# Editing a minibinder against a DUF4314 protein

The starting design is a 76-residue minibinder that lays two helices against its target, a DUF4314 domain-containing protein from Bacillales.

Target sequence: MRVAKRISDEFKRKIEERKETFKSGARIVVVETIDDPTPLPKGLEGTVRFVDDIGSIHPIWDNGSTLAALLEDKIKLI

Starting binder: SPEELLELVEIFIETYRRTPLDQRPRRFRRYRPIFLEEAALVAESPEEAERLTREIEALLERGRAEVEEEARRRNQ

Folding the sequences together gives this model.
């Protein structure tokens, strides 16, 4: 039975996967509107600066925002 | 493992400390449910899930309070 260990490892792996996927300078797009007081709309493009140790993408969005895309936010490479 | 999950919560608190003030409430609001959901998934019993949840919430609250207290002292 490895469900508990696998799930913890999955979370760590998701963070590492994000760090591997979203390199500095990569072009990205918001897949689903990030629902927040200052939302990032679906289809907004940006450029990755870095990914932090908890999996947040820190970009410069084309609209000038620097709002981080958090681990649960749906972002794709262009 | 529950121990690795608590380690990730500690890492979150460290990144929270380095987060711009205007982004801190959003970061806390968005990551907290993820940690609690993971606690329910990694626990081996309902009693362990409840204990782990309480421990995660205590760590998050202490970490946030310590960061805010430290900032207040620097402004003195």

The binder's first helix rests on target Phe11, Lys12, Asp53 and Ile54. Its second also covers target Phe11 and Ile54, and reaches the target loop running from Leu67 to Asp73. All structures and binding outcomes here come from computation, not measurement. Each candidate is built on the best design so far, called the reference, and edits are always in the binder.

1. What does Phe35→Val do? Phe35, in the second helix, lies against target Phe11. Result: the candidate ranks worse than the reference. It has no reliable pose, but valine may be too short to replace the ring contact.

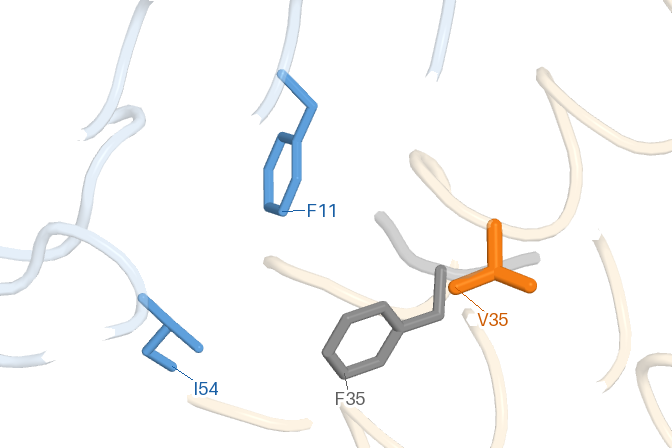
Phe35→Val beside target Phe11 and Ile54, with the old side chain gray, the new one orange and target residues blue. Throughout, dashed lines are the polar contacts of just the one model drawn; the text counts only contacts that most of the models share.

2. How does Ile11→Glu + Tyr31→Glu fare? Ile11, in the first helix, touches target Asp53. Tyr31, in the second, nestles among target Ile54, Leu70 and Leu71, hydrogen bonding to Ser56 and the backbones of Ile54 and Leu71. Result: the calculation disfavors the pair. No convincing arrangement emerges, perhaps because negative charges suit neither an acidic neighbor nor a greasy patch.

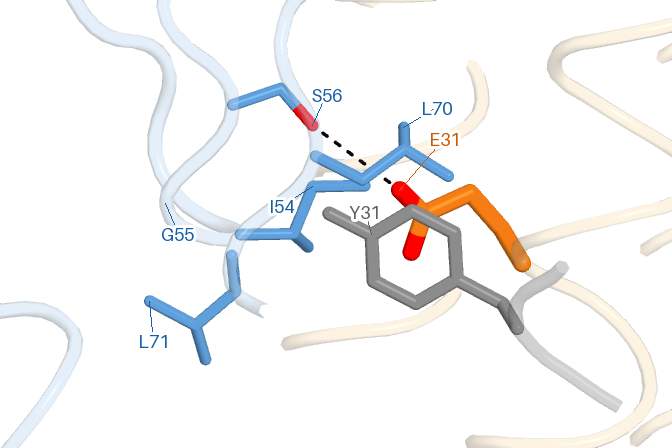
Tyr31→Glu among target Ile54, Ser56, Leu70 and Leu71.

3. What about Ser1→Gly + Arg30→His? The terminal serine makes a backbone hydrogen bond to target Ser8. Arg30, in the second helix, rests on target Leu70 and forms salt bridges with Glu72 and Asp73. Result: the pair is predicted to stabilize the complex greatly and becomes the reference. Gly1 keeps its bond. His30 lies against target Leu70 and Glu72 and hydrogen bonds to the backbones of Leu71 and Glu72, while binder Arg26 leaves target Leu67. The new backbone bonds plausibly outweigh the lost salt bridges, though neither edit is tested alone.

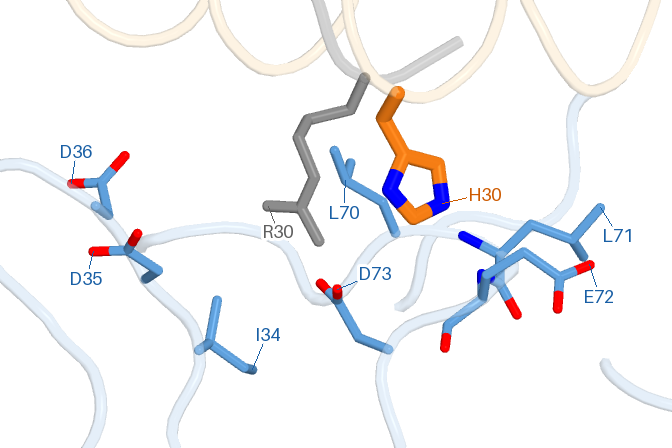
Arg30→His beside target Leu70, Leu71, Glu72 and Asp73.

4. What follows from Ile34→Glu + Phe35→Leu? Both second-helix residues touch target Phe11, and Ile34 also meets target Leu71 and Glu72. Result: this candidate ranks far worse. Its placement is uncertain. The edits probably thin the nonpolar cover on target Phe11 while bringing a like charge near Glu72.

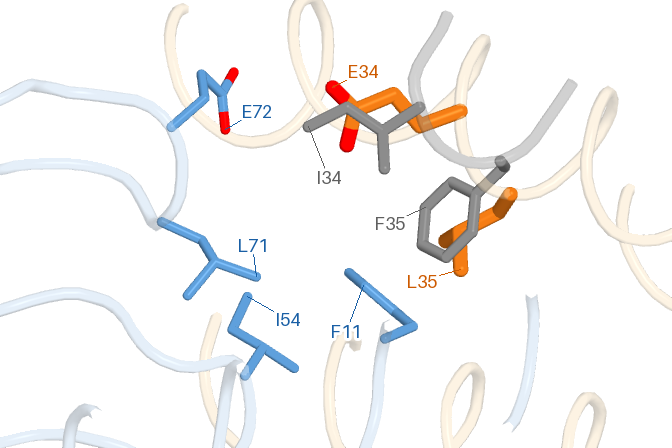
Ile34→Glu + Phe35→Leu near target Phe11, Ile54, Leu71 and Glu72.

5. How does Gly1→Gln compare? Gly1 holds the backbone hydrogen bond to target Ser8. Result: the ranking is essentially unchanged, and glycine stays. Gln1 only grazes target Lys5 and Ser8, suggesting that the terminal bond contributes little.

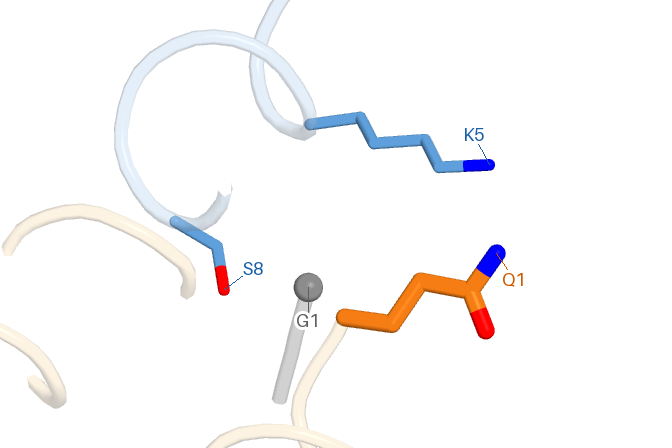
Gly1→Gln near target Lys5 and Ser8.

6. What happens with Arg27→Leu + Tyr31→His? Arg27, in the second helix, forms a salt bridge with target Asp52 and a hydrogen bond with Ser56, a partner it shares with Tyr31. Result: the pair is strongly disfavored. Leu27 hardly reaches the target, and His31 retains only target Leu70. Binder Leu5, Leu8 and His30 also lose contacts. Dismantling the polar network likely loosens the surrounding interface.

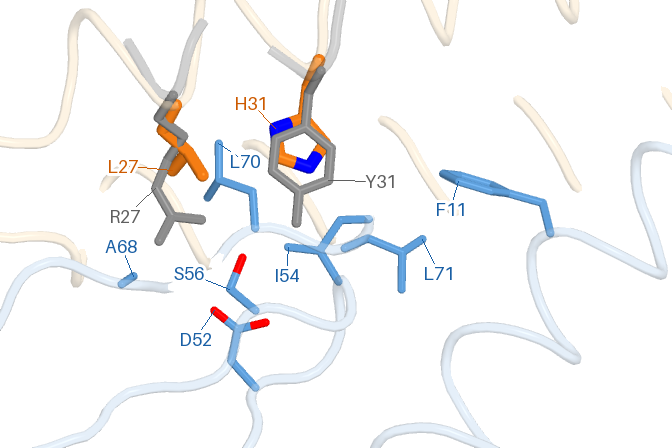
Arg27→Leu + Tyr31→His around target Asp52, Ile54, Ser56 and Leu70.

7. What is the effect of Leu21→Val? Leu21, in the second helix, has no consistent target contact. Result: the candidate ranks better and becomes the reference. Val21 has no consistent partner either, so the contacts do not explain the gain.

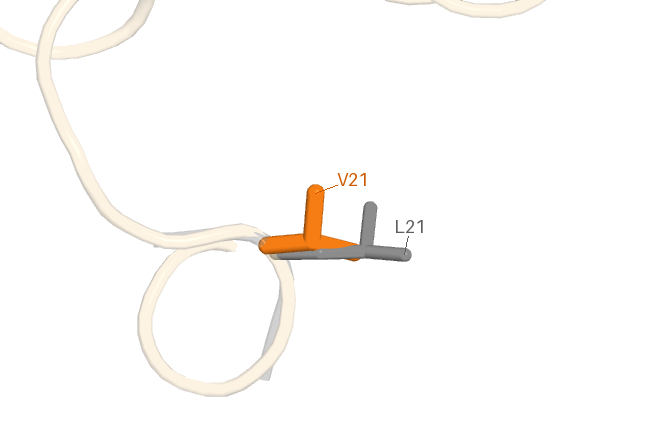
Leu21→Val, with no target residue close enough to draw.

8. How does Leu8→Asn + Phe35→Ile do? Leu8, in the first helix, leans on target Phe11 and Ile54, while Phe35 meets Phe11 from the second. Result: the edits are predicted to destabilize the complex severely. The binder cannot be placed reliably. A polar amide and a smaller side chain may cover this hydrophobic surface poorly.

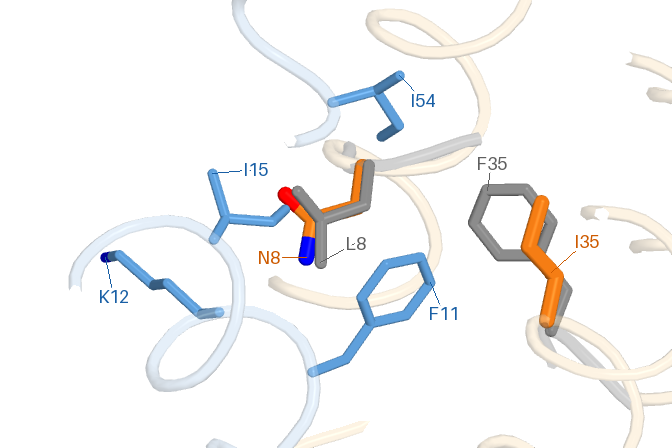
Leu8→Asn + Phe35→Ile, laid onto the reference pose, near target Phe11, Lys12, Ile15 and Ile54.

9. What comes of His30→Lys + Ile34→Tyr? His30 bonds to the target loop's backbone, and Ile34 touches target Phe11 and Glu72. Result: the candidate ranks much worse. Lys30 trades the backbone bonds for a salt bridge with target Glu72, and Tyr34 keeps only Phe11. Binder Gln23 gains a bond to the backbone of target Thr66, while binder Val42 leaves target Ser8. Charge pairing may be a poor substitute for histidine's bonds, though the bulky tyrosine could also be responsible.

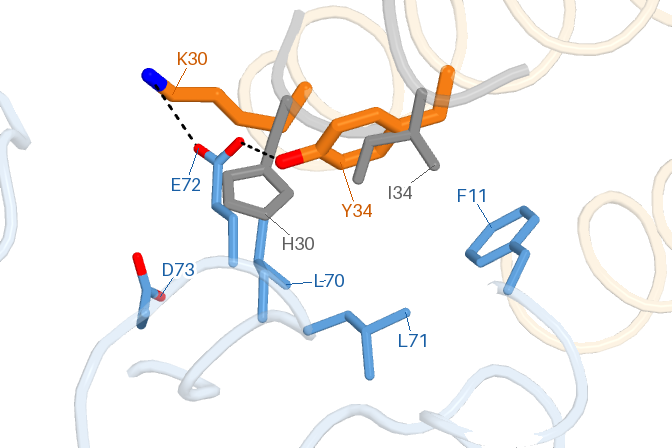
His30→Lys + Ile34→Tyr beside target Phe11, Leu70 and Glu72.

10. What about Arg26→Glu + Ile34→Met? Arg26, in the second helix, lies against target Asp36 and Leu70 and pairs with Asp73. Ile34 spans target Phe11 and Glu72. Result: the calculation heavily disfavors the pair. There is no dependable pose. Repulsion between Glu26 and the target's aspartates is a likely cause, but methionine's share is unknown.

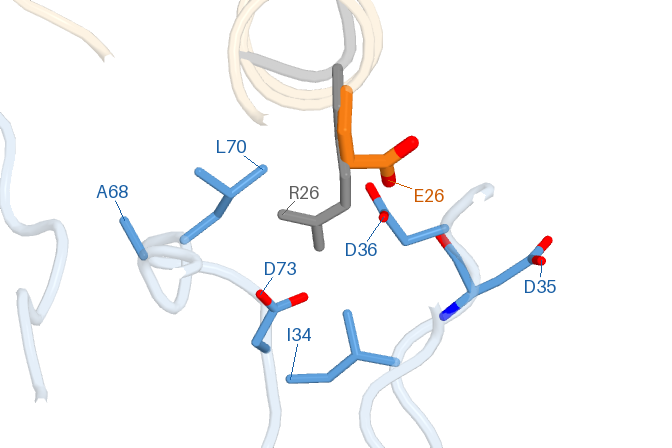
Arg26→Glu near target Asp35, Asp36, Leu70 and Asp73.

11. What does Tyr31→Trp change? Tyrosine combines nonpolar packing with hydrogen bonds to target Ile54, Ser56 and Leu71. Result: a large destabilization is predicted. Trp31 touches only target Leu71, and binder Gly1, Arg27 and His30 each lose a hydrogen bond. An aromatic ring alone seems insufficient, since tryptophan is bulkier and lacks the hydroxyl.

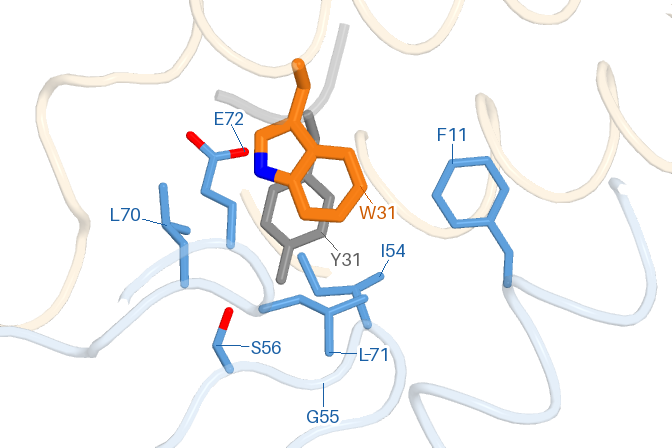
Tyr31→Trp among target Ile54, Ser56, Leu70 and Leu71.

12. How does His30→Tyr fare? His30 sits against target Leu70 and Glu72, bonding to the loop's backbone. Result: it ranks far below the reference. No trustworthy pose is found. The longer ring probably cannot put a polar atom where histidine does.

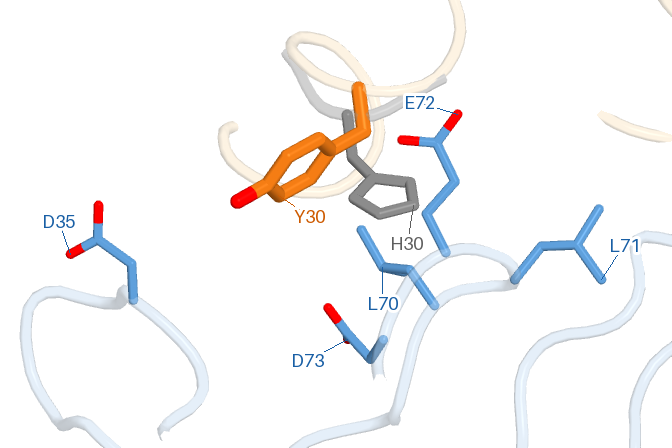
His30→Tyr beside target Leu70, Leu71, Glu72 and Asp73.

13. What happens with Leu5→Trp + Tyr31→Val? In the reference, first-helix Leu5 touches target Phe11, and Tyr31 links target Ile54, Ser56 and Leu71. Result: the candidate is strongly disfavored. Its binding geometry is unresolved. Valine lacks tyrosine's reach and hydroxyl, which may explain the drop, although tryptophan could add crowding.

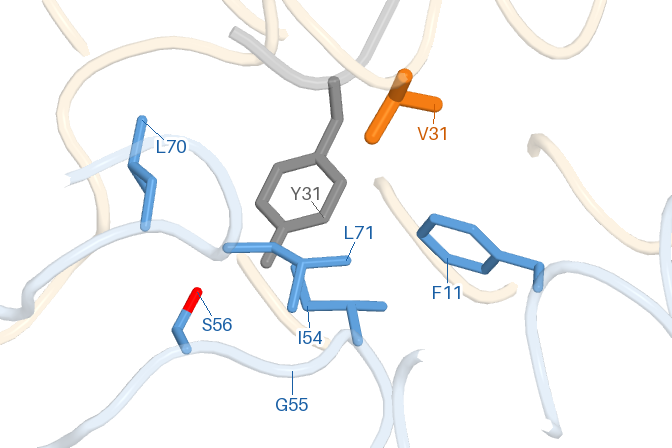
Tyr31→Val among target Phe11, Ile54, Ser56 and Leu71.

14. What is the effect of Tyr31→Met? The tyrosine is hydrogen bonded in place against target Ile54, Leu70 and Leu71. Result: the edit is predicted to destabilize the complex markedly. The model settles on no clear pose. Methionine is flexible and nonpolar, so the site appears to need more than greasy filling.

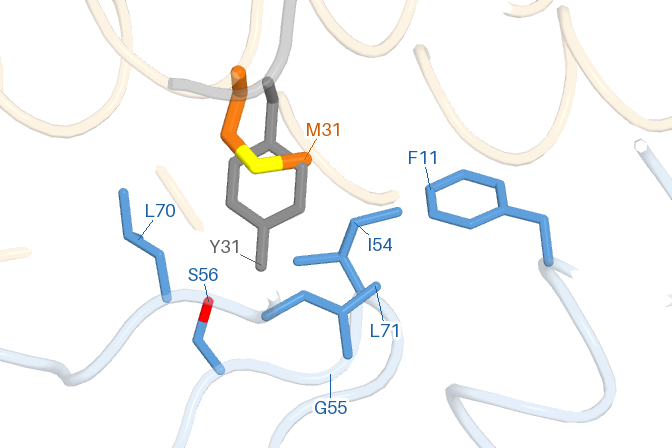
Tyr31→Met among target Ile54, Ser56, Leu70 and Leu71.

15. How does Thr15→Val + His30→Gly compare? Thr15, in the first helix, touches target Ile54, and His30 holds the target backbone at Leu71 and Glu72. Result: the pair ranks far worse. Val15 preserves its contact, but Gly30 merely brushes target Leu70, and binder Arg27 loses its bond to target Ser56. Losing histidine is the likelier cause, though the edits are not separated.

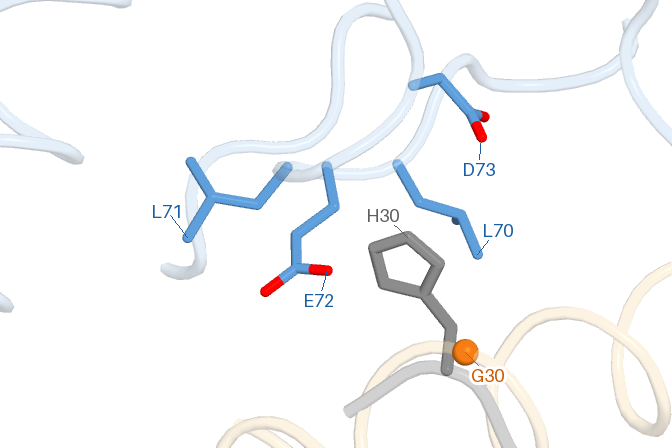
His30→Gly beside target Leu70, Leu71, Glu72 and Asp73.

16. What comes of Gly1→His + Val42→Gln? Both residues meet target Ser8, Gly1 through a backbone hydrogen bond and second-helix Val42 through packing. Result: the candidate ranks about level, and the reference stands. His1 scarcely meets target Ser8, while Gln42 rests on it and bonds to its backbone. Binder Glu4 gains a salt bridge with target Lys12, and binder Glu38 reaches Ser8. These peripheral contacts may be worth little in competition with water.

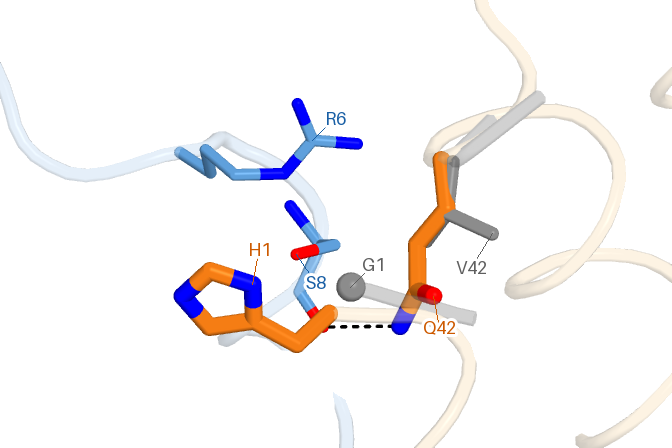
Gly1→His + Val42→Gln near target Arg6 and Ser8.

17. What does Glu37→Arg + Leu41→Arg do? Both lie in the second helix, where Glu37 has no regular partner and Leu41 touches target Ile7. Result: the calculation favors the pair, which becomes the reference. Arg37 forms a salt bridge with target Glu72, despite sitting near the positive Lys14. Arg41 lies against target Glu10, and binder Leu8 regains target Lys12. A better match to the nearby acidic residues may explain the joint gain.

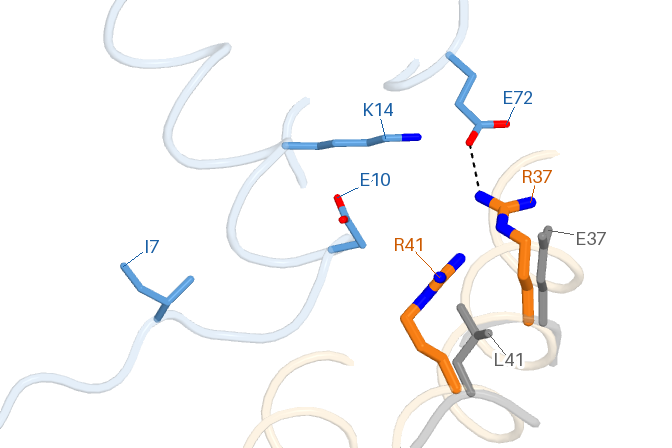
Glu37→Arg + Leu41→Arg near target Ile7, Glu10, Lys14 and Glu72.

18. What about Arg27→Ser? Arg27 pairs with target Asp52 and hydrogen bonds to Ser56. Result: the candidate ranks far worse. It yields no reliable pose. Serine is uncharged and presumably too short to reach these partners.

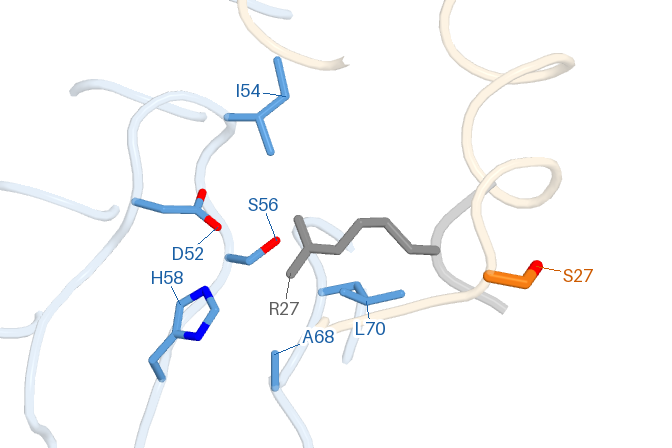
Arg27→Ser, laid onto the reference pose, near target Asp52, Ser56 and His58.

The best design is candidate 17, which carries Ser1→Gly + Leu21→Val + Arg30→His + Glu37→Arg + Leu41→Arg. It ranks far better than the start, and its interface is predicted with confidence.

Final binder: GPEELLELVEIFIETYRRTPVDQRPRRFRHYRPIFLREAARVAESPEEAERLTREIEALLERGRAEVEEEARRRNQ

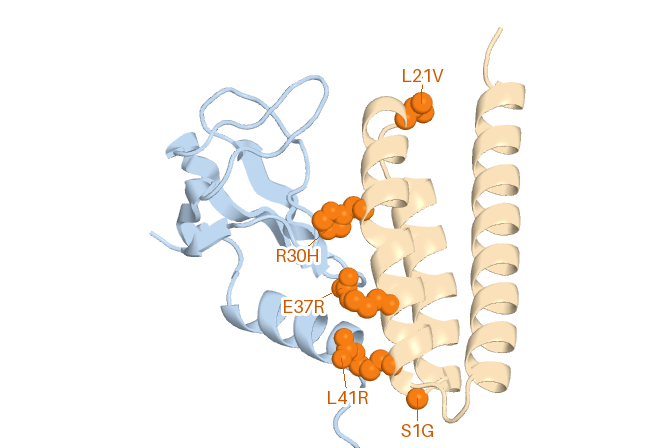
The final complex, with the target pale blue, the binder pale orange and side chains that differ from the start as orange spheres.

For this target, the predictions favor nonpolar cover over its Phe11 and Ile54, supplied by binder Leu8, Phe12, Tyr31, Ile34 and Phe35. They also favor side chains shaped to hydrogen bond with the target's backbone: tyrosine at binder position 31 and histidine at 30. Around that core, binder arginines at 26, 27 and 37 pair with target Asp73, Asp52 and Glu72 respectively, and another at 41 meets target Glu10. Among these arginines, only Arg27 is tested alone. Valine is favored at binder position 21 for unclear reasons, while positions 1 and 42 appear tolerant.

The predictions argue against replacing binder His30 or Tyr31, shortening Arg27 or shrinking Phe35. On the less direct evidence of paired edits, they also disfavor polar side chains on the hydrophobic patch and negative charges facing the target's acidic loops.